# Editing a nanobody against an archease domain

The surface this nanobody covers is mostly β-strand, with hydrophobic side chains set among glutamates and arginines and a loop to one side. It belongs to an archease domain-containing protein from the bacterial division WOR-3. Nothing here is measured in a lab: every structure and every outcome is a computed prediction.

Target sequence: MRPPHRQLNHTSDLKVEIFGRTLAELFTNAAFCLFDLMLDRSQLKVTKTRIVELTAPNLAELFLDWLRELLFLFSAHSFAVARAELIEFSETEPFRLTARLHGEDYDPARHGLKIEIKVPTYHQYRLESTTNGYLATVIFDI

Starting nanobody: DVQLQASGGGSVQAGGSLRLSCVASQNISRFISLGWYRQVPGSQRERVALIADDDTFYAGSVEGRFTISRDNAKNSIYLQMNNLKPEDSAVYYCRAFNGYAYWGQGTQVTVSS

Structure prediction before any mutation:
Amino acid sequence: MRPPHRQLNHTSDLKVEIFGRTLAELFTNAAFCLFDLMLDRSQLKVTKTRIVELTAPNLAELFLDWLRELLFLFSAHSFAVARAELIEFSETEPFRLTARLHGEDYDPARHGLKIEIKVPTYHQYRLESTTNGYLATVIFDI
Amino acid sequence: DVQLQASGGGSVQAGGSLRLSCVASQNISRFISLGWYRQVPGSQRERVALIADDDTFYAGSVEGRFTISRDNAKNSIYLQMNNLKPEDSAVYYCRAFNGYAYWGQGTQVTVSS
Repeated sequence: MRPPHRQLNHTSDLKVEIFGRTLAELFTNAAFCLFDLMLDRSQLKVTKTRIVELTAPNLAELFLDWLRELLFLFSAHSFAVARAELIEFSETEPFRLTARLHGEDYDPARHGLKIEIKVPTYHQYRLESTTNGYLATVIFDI
Repeated sequence: DVQLQASGGGSVQAGGSLRLSCVASQNISRFISLGWYRQVPGSQRERVALIADDDTFYAGSVEGRFTISRDNAKNSIYLQMNNLKPEDSAVYYCRAFNGYAYWGQGTQVTVSS
């Protein structure tokens, strides 16, 4: 006899690996990666810039705060990032960055939405050096 | 290798002005950004001003009083400091960034009441 009902709680998540030859490249690749996953990049133009300034107690927290800020600008301010340029970056205390974000206002009809990435999580989060650079492993809520 | 030589510090009364200079050993047009930072004993070094292409950035406490500039022909970075206050007293360091940070040795600024 089958059980009469089963509750299906389904939380989708997305595991992403992001690589850079340097920490600065890792951060700029992360910005590219997020918007390449979410949007049709072939339709993304650069007509605006925005400045982001962040500080954090360590590099691992700085990277998560970077991802949060990029996703926040998209979700709350409708800003679609085509690329990021680090103009200040500290790999030691005080851990900080200043970035110029190049992109435009999000247009759902033109840019679409392939997947909506909501927030990064601490679950299985790693930022580690490798032989050839740096690797970040992040699980996002979608 | 990049070397930065900061100068122009000194003692001044509140309300006065100073101009800091920093000479680089290499062409400063190679750097993504150039900046001035300051530190008082027992505190972390804080950003005062940053210039990247046409964009300038200032700490809130100095905005409207300090101006960062550069002269590519002289490989020099400047900080014009006007209406100085005692809380501006610190060692000032210039910085050049190209993915890696290069620092000057610092120059002392002392502002008396």

Numbering runs sequentially along each chain, without an antibody scheme. At the start, the binder's I32, S33, A52, F57 and F97 gather around target I87. Binder Y37 and R47, both in the framework, engage target E88, while binder D53 and D55 form salt bridges with target R100. Each round edits the best design so far, called the reference, and is judged against it.

## Round 1: F97H

Built into the reference, F97H is predicted to loosen binding sharply. Binder F97, in CDR3, rests against target I87, E88 and F89, whereas the histidine variant has no reliable pose. A smaller, more polar ring probably covers this partly hydrophobic stretch poorly.

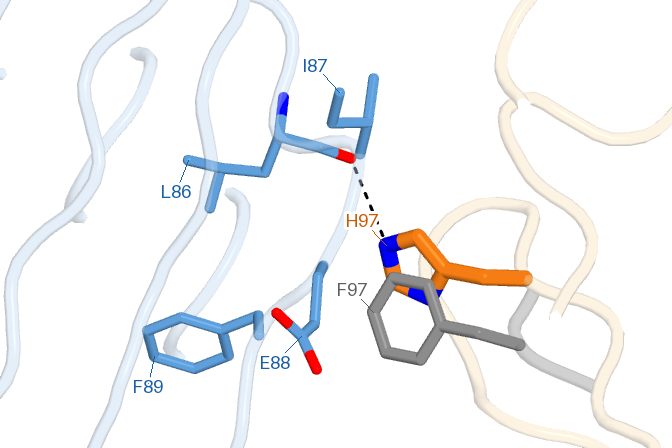
F97H beside target L86, I87, E88 and F89, with the old side chain gray, the new one orange and target residues blue. Dashes in these pictures mark polar contacts in a single prediction; the text goes by what most predictions agree on, which may be fewer bonds.

## Round 2: S33H

The complex bearing S33H is likely much looser than the reference. In CDR1, binder S33 touches target I87 and hydrogen-bonds to its backbone. With histidine, the binder cannot be placed with confidence. A serine that reaches the backbone may leave little room for a ring.

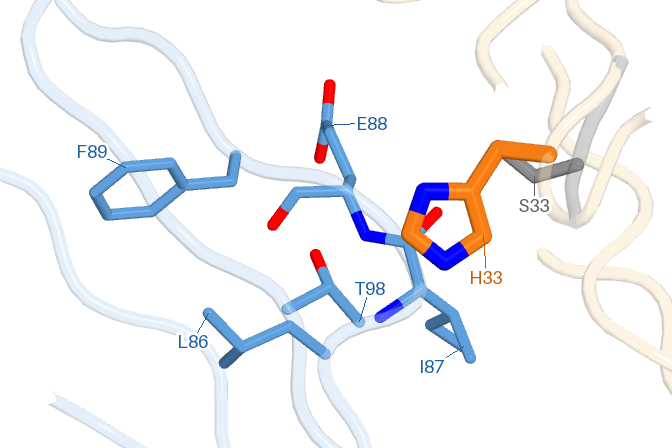
S33H, laid onto the earlier design's pose, near target I87 and E88.

## Round 3: D55Q/F57W/F97W

The predicted verdict on D55Q/F57W/F97W is a severely impaired binder. In the reference's CDR2, D55 pairs with target R100 and F57 lies against target I51, I87 and T98. The variant removes that charge and enlarges the rings at both 57 and 97. No dependable pose emerges, and this round cannot separate the three effects.

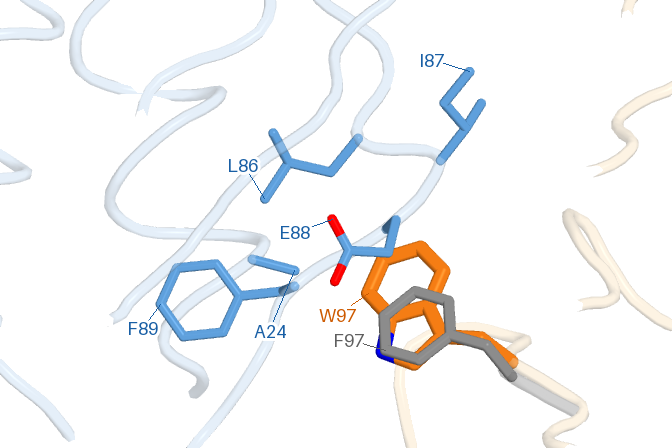
The F97W edit near target L86, I87, E88 and F89.

## Round 4: F97W

Alone, F97W is a large predicted improvement and becomes the reference. Tryptophan keeps the phenylalanine's contacts with target I87, E88 and F89 and adds L86, so its broader ring seems to suit this strand. Binder R95 also gains a hydrogen bond to the target's F89 backbone, and binder R47 settles against E88. Round 3's failure therefore points to D55Q, F57W or the combination.

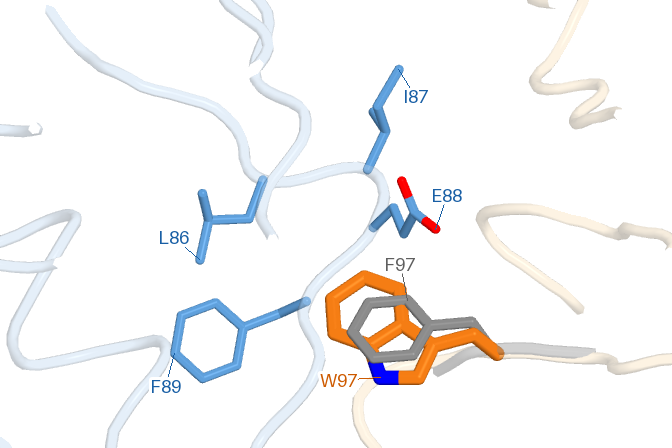
F97W alongside target L86, I87, E88 and F89.

## Round 5: F57K

F57K is expected to reduce affinity greatly. The binder loses the ring that covers target I51, I87 and T98, and no convincing pose remains. Although target E53 is nearby, a flexible, charged lysine appears to be a poor substitute on this largely nonpolar patch.

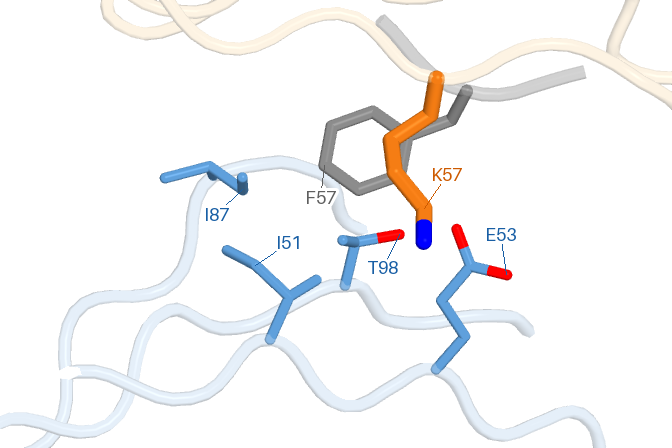
F57K near target I51, E53, I87 and T98.

## Round 6: I32Y/F57L/R95L

Adding I32Y/F57L/R95L weakens predicted binding drastically. Binder I32 and F57 both touch target I87 in the reference, and R95 bonds to the F89 backbone. A leucine side chain cannot make that bond, and tyrosine may crowd position 32. With the pose unresolved, no single edit can be blamed.

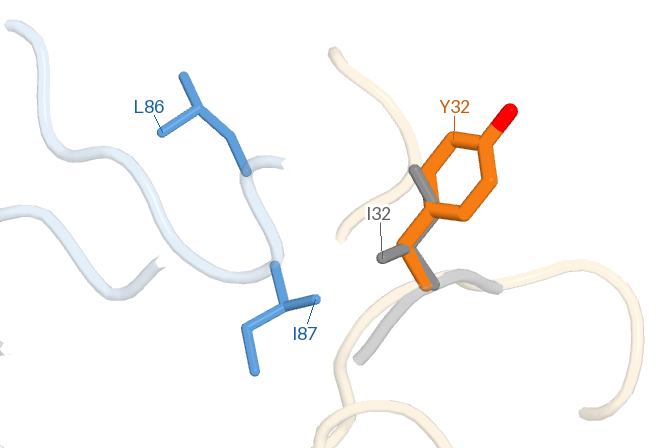
I32Y, laid onto the earlier design's pose, beside target L86 and I87.

## Round 7: D53G

With D53G, the complex is likely about as tight as the reference, which stays in place. Binder D53 gives up its salt bridge with target R100, and glycine only grazes that arginine. The bridge seems dispensable, perhaps because binder D55 can pair with the same residue.

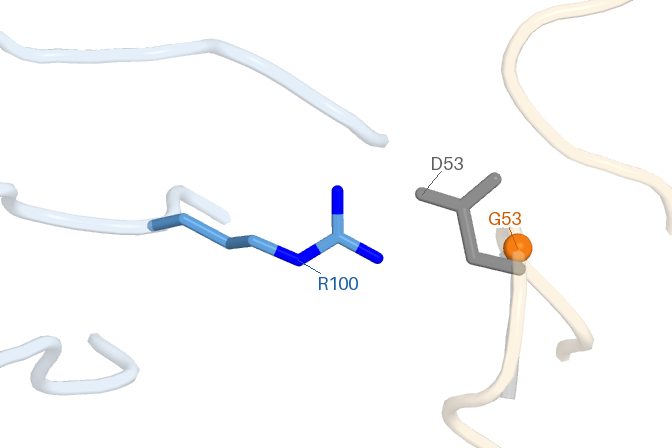
D53G next to target R100.

## Round 8: I32L/S33W/L50A

I32L/S33W/L50A yields a binder predicted to be badly impaired. The edits reshape binder I32 against target I87, replace the backbone-bonding S33 with a bulky ring, and trim binder L50, which lies against target E88. The variant has no trustworthy pose. S33W is a suspect given round 2, but it is not tested alone.

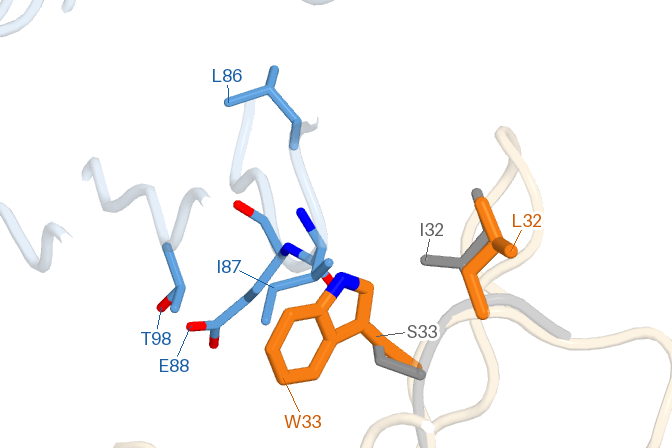
S33W and I32L, laid onto the earlier design's pose, near target L86, I87, E88 and T98.

## Round 9: L34M/F57L/Y100T

L34M/F57L/Y100T is a predicted improvement and becomes the new reference. Binder L57 keeps the contact with target I51, gives up I87 and T98, and picks up E53. Binder L50 now reaches target T98, and framework Q44 rests against E93 in the target's loop.

Binder positions 34 in CDR1 and 100 in CDR3 make no consistent target contact before or after, though they could act indirectly, so the credit belongs to the trio. Leucine is evidently acceptable at 57 here, which shifts suspicion for round 6 toward I32Y and R95L.

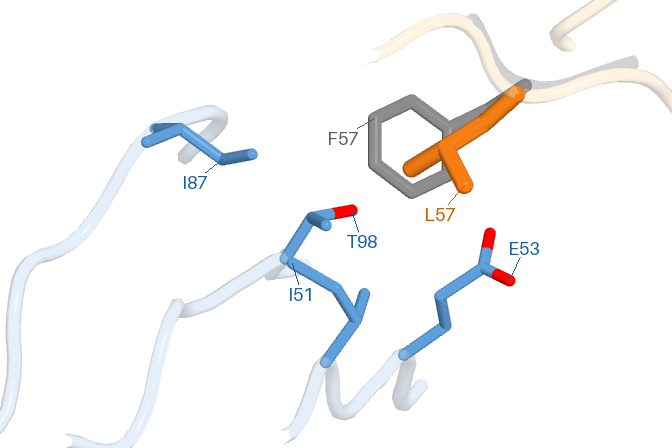
F57L among target I51, E53, I87 and T98.

## Round 10: S33A

The annotation for S33A is a large predicted loss of affinity. Alanine touches target I87 but lacks the hydroxyl that bonds to its backbone. Binder Q44 also loses its hydrogen bond to target E93, and binder R47 loses contact with target R96.

New contacts do not compensate: binder I32 meets target E85, Y37 leans on E88, and W97 bonds to the L86 backbone. Since both alanine and histidine fare poorly, position 33 probably needs a hydroxyl as well as small size.

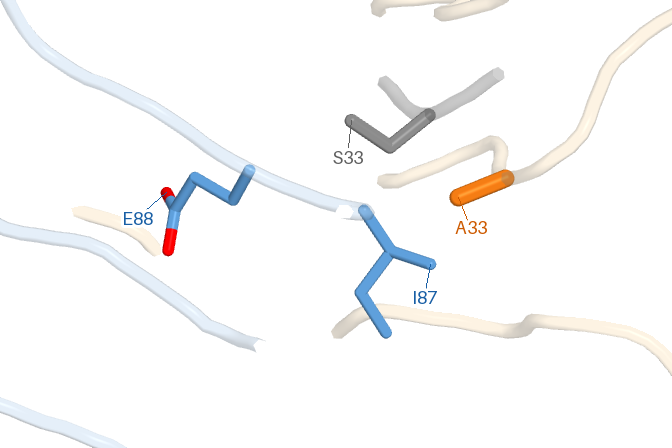
S33A beside target I87 and E88.

## Round 11: D53G

Introduced into the newer reference, D53G preserves predicted binding and is not carried forward. The salt bridge to target R100 disappears again, and this time glycine has no lasting target contact. Two backgrounds now suggest that this binder aspartate contributes little on balance.

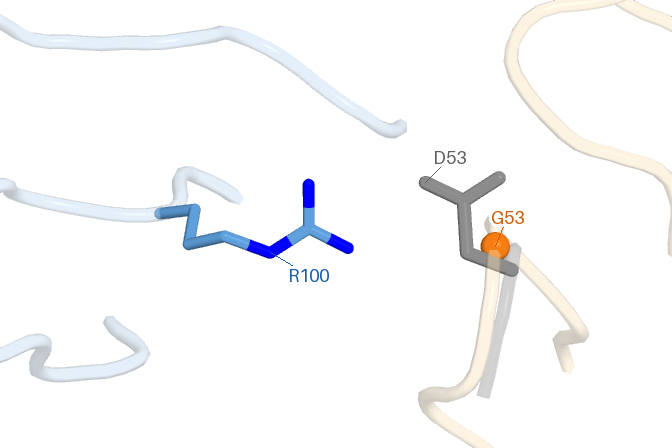
D53G and target R100.

## Round 12: R95K

The complex carrying R95K is likely looser than the reference. This CDR3 lysine keeps the hydrogen bond to the target's F89 backbone and even adds packing and a salt bridge with E88. Meanwhile, binder R47 stops packing against E88, and binder Q44 against E93. Lysine may disturb an arrangement that already serves E88 well, though the contacts do not settle the cause.

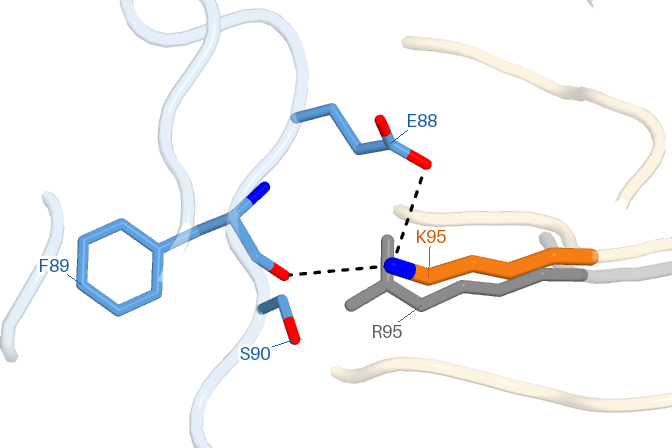
R95K near target E88, F89 and S90.

## Round 13: A52Y/D53Y/W97L

For A52Y/D53Y/W97L, the prediction is a much poorer binder. In the reference, binder A52 fits against target I87 and bonds through its backbone to R100, beside the D53 salt bridge. The variant puts two large rings there and removes the tryptophan spanning target L86 to F89. Crowding and lost coverage are both plausible, but there is no firm pose to distinguish them.

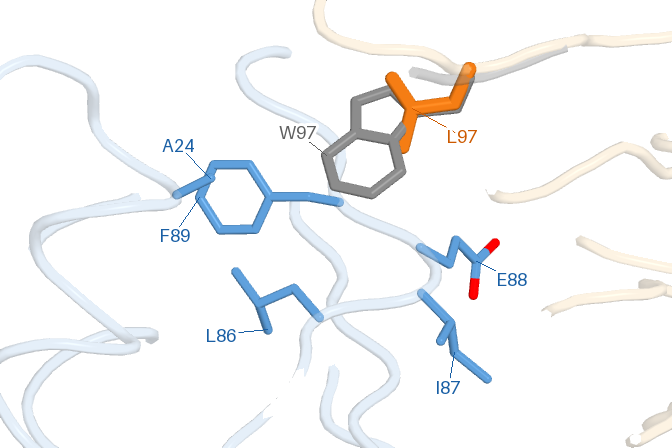
W97L, laid onto the earlier design's pose, near target L86, I87, E88 and F89.

## Round 14: S33Q/D55Q/R95G

S33Q/D55Q/R95G is a steep predicted regression from the reference. It alters three polar links at once: binder S33 to the target's I87 backbone, D55 to R100, and R95 to the F89 backbone. The binder's placement becomes uncertain. The result agrees with the earlier sensitivity at 33 and 95 but says little about D55 itself.

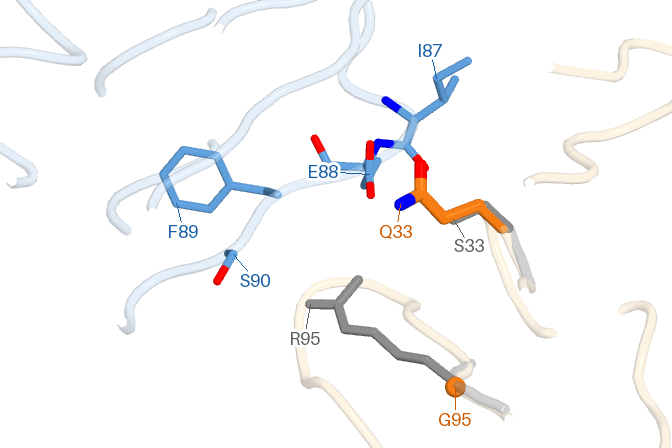
S33Q and R95G, laid onto the earlier design's pose, near target I87, E88, F89 and S90.

## Round 15: L50R

L50R is predicted to cut affinity heavily. Binder L50, in CDR2, sits against target E88 and T98. The arginine variant adopts a different pose, in which R50 forms a salt bridge with target E53 and a hydrogen bond to the I51 backbone. A long, charged side chain probably does not fit the leucine's place, and its new bonds come at the cost of the original arrangement.

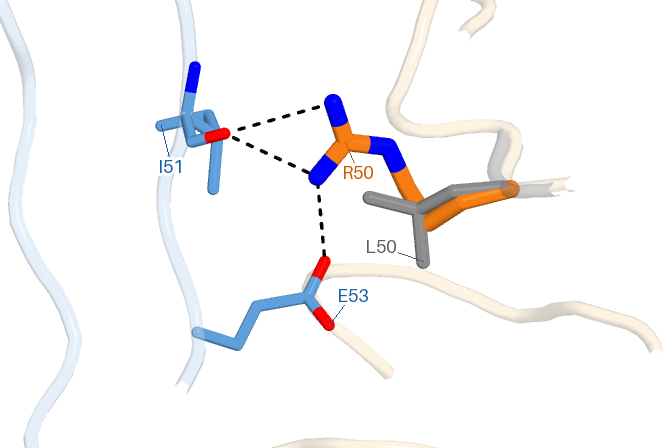
L50R near target I51 and E53, with the old binder laid onto the new pose.

## The final design: L34M/F57L/F97W/Y100T

The best design is the round 9 reference, which combines F97W with L34M/F57L/Y100T. Its modelled interface is confident, and it is predicted to bind far better than the start.

Final nanobody: DVQLQASGGGSVQAGGSLRLSCVASQNISRFISMGWYRQVPGSQRERVALIADDDTLYAGSVEGRFTISRDNAKNSIYLQMNNLKPEDSAVYYCRAWNGTAYWGQGTQVTVSS

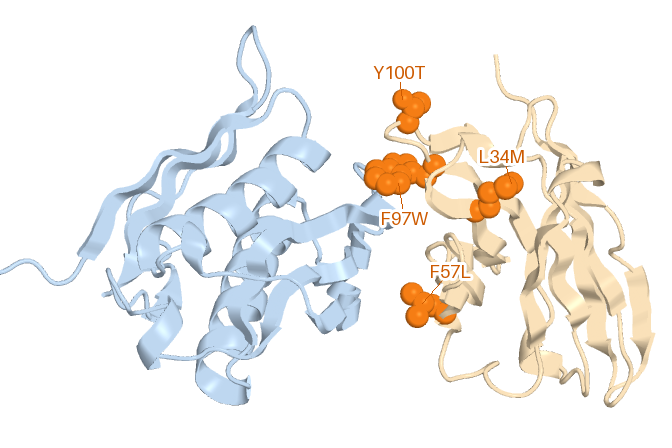
The whole final complex, with the target pale blue, the binder pale orange and side chains that differ from the start as orange spheres.

## What this target wants

The predictions favor a binder that grips the target strand from L86 to F89 by both side chains and backbone. That means a large aromatic at binder 97, with tryptophan the best tried, serine at 33 for the I87 backbone, and arginine in preference to lysine at 95 for the F89 backbone. They also favor hydrophobic side chains at binder 50, against target E88 and T98, and at 57, against target I51.

Around that core, binder I32 and A52 cover target I87, Y37 and R47 engage E88, Q44 reaches the loop at E93, and D55 pairs with R100. None of these is edited alone, so their individual importance is uncertain. Binder D53 appears expendable.

The changes to avoid are adding bulk or removing the hydroxyl at 33, shrinking the ring at 97, and placing a positive charge at 50 or 57. Nearby glutamates make extra salt bridges tempting, but both edits that visibly gain one are predicted to bind worse.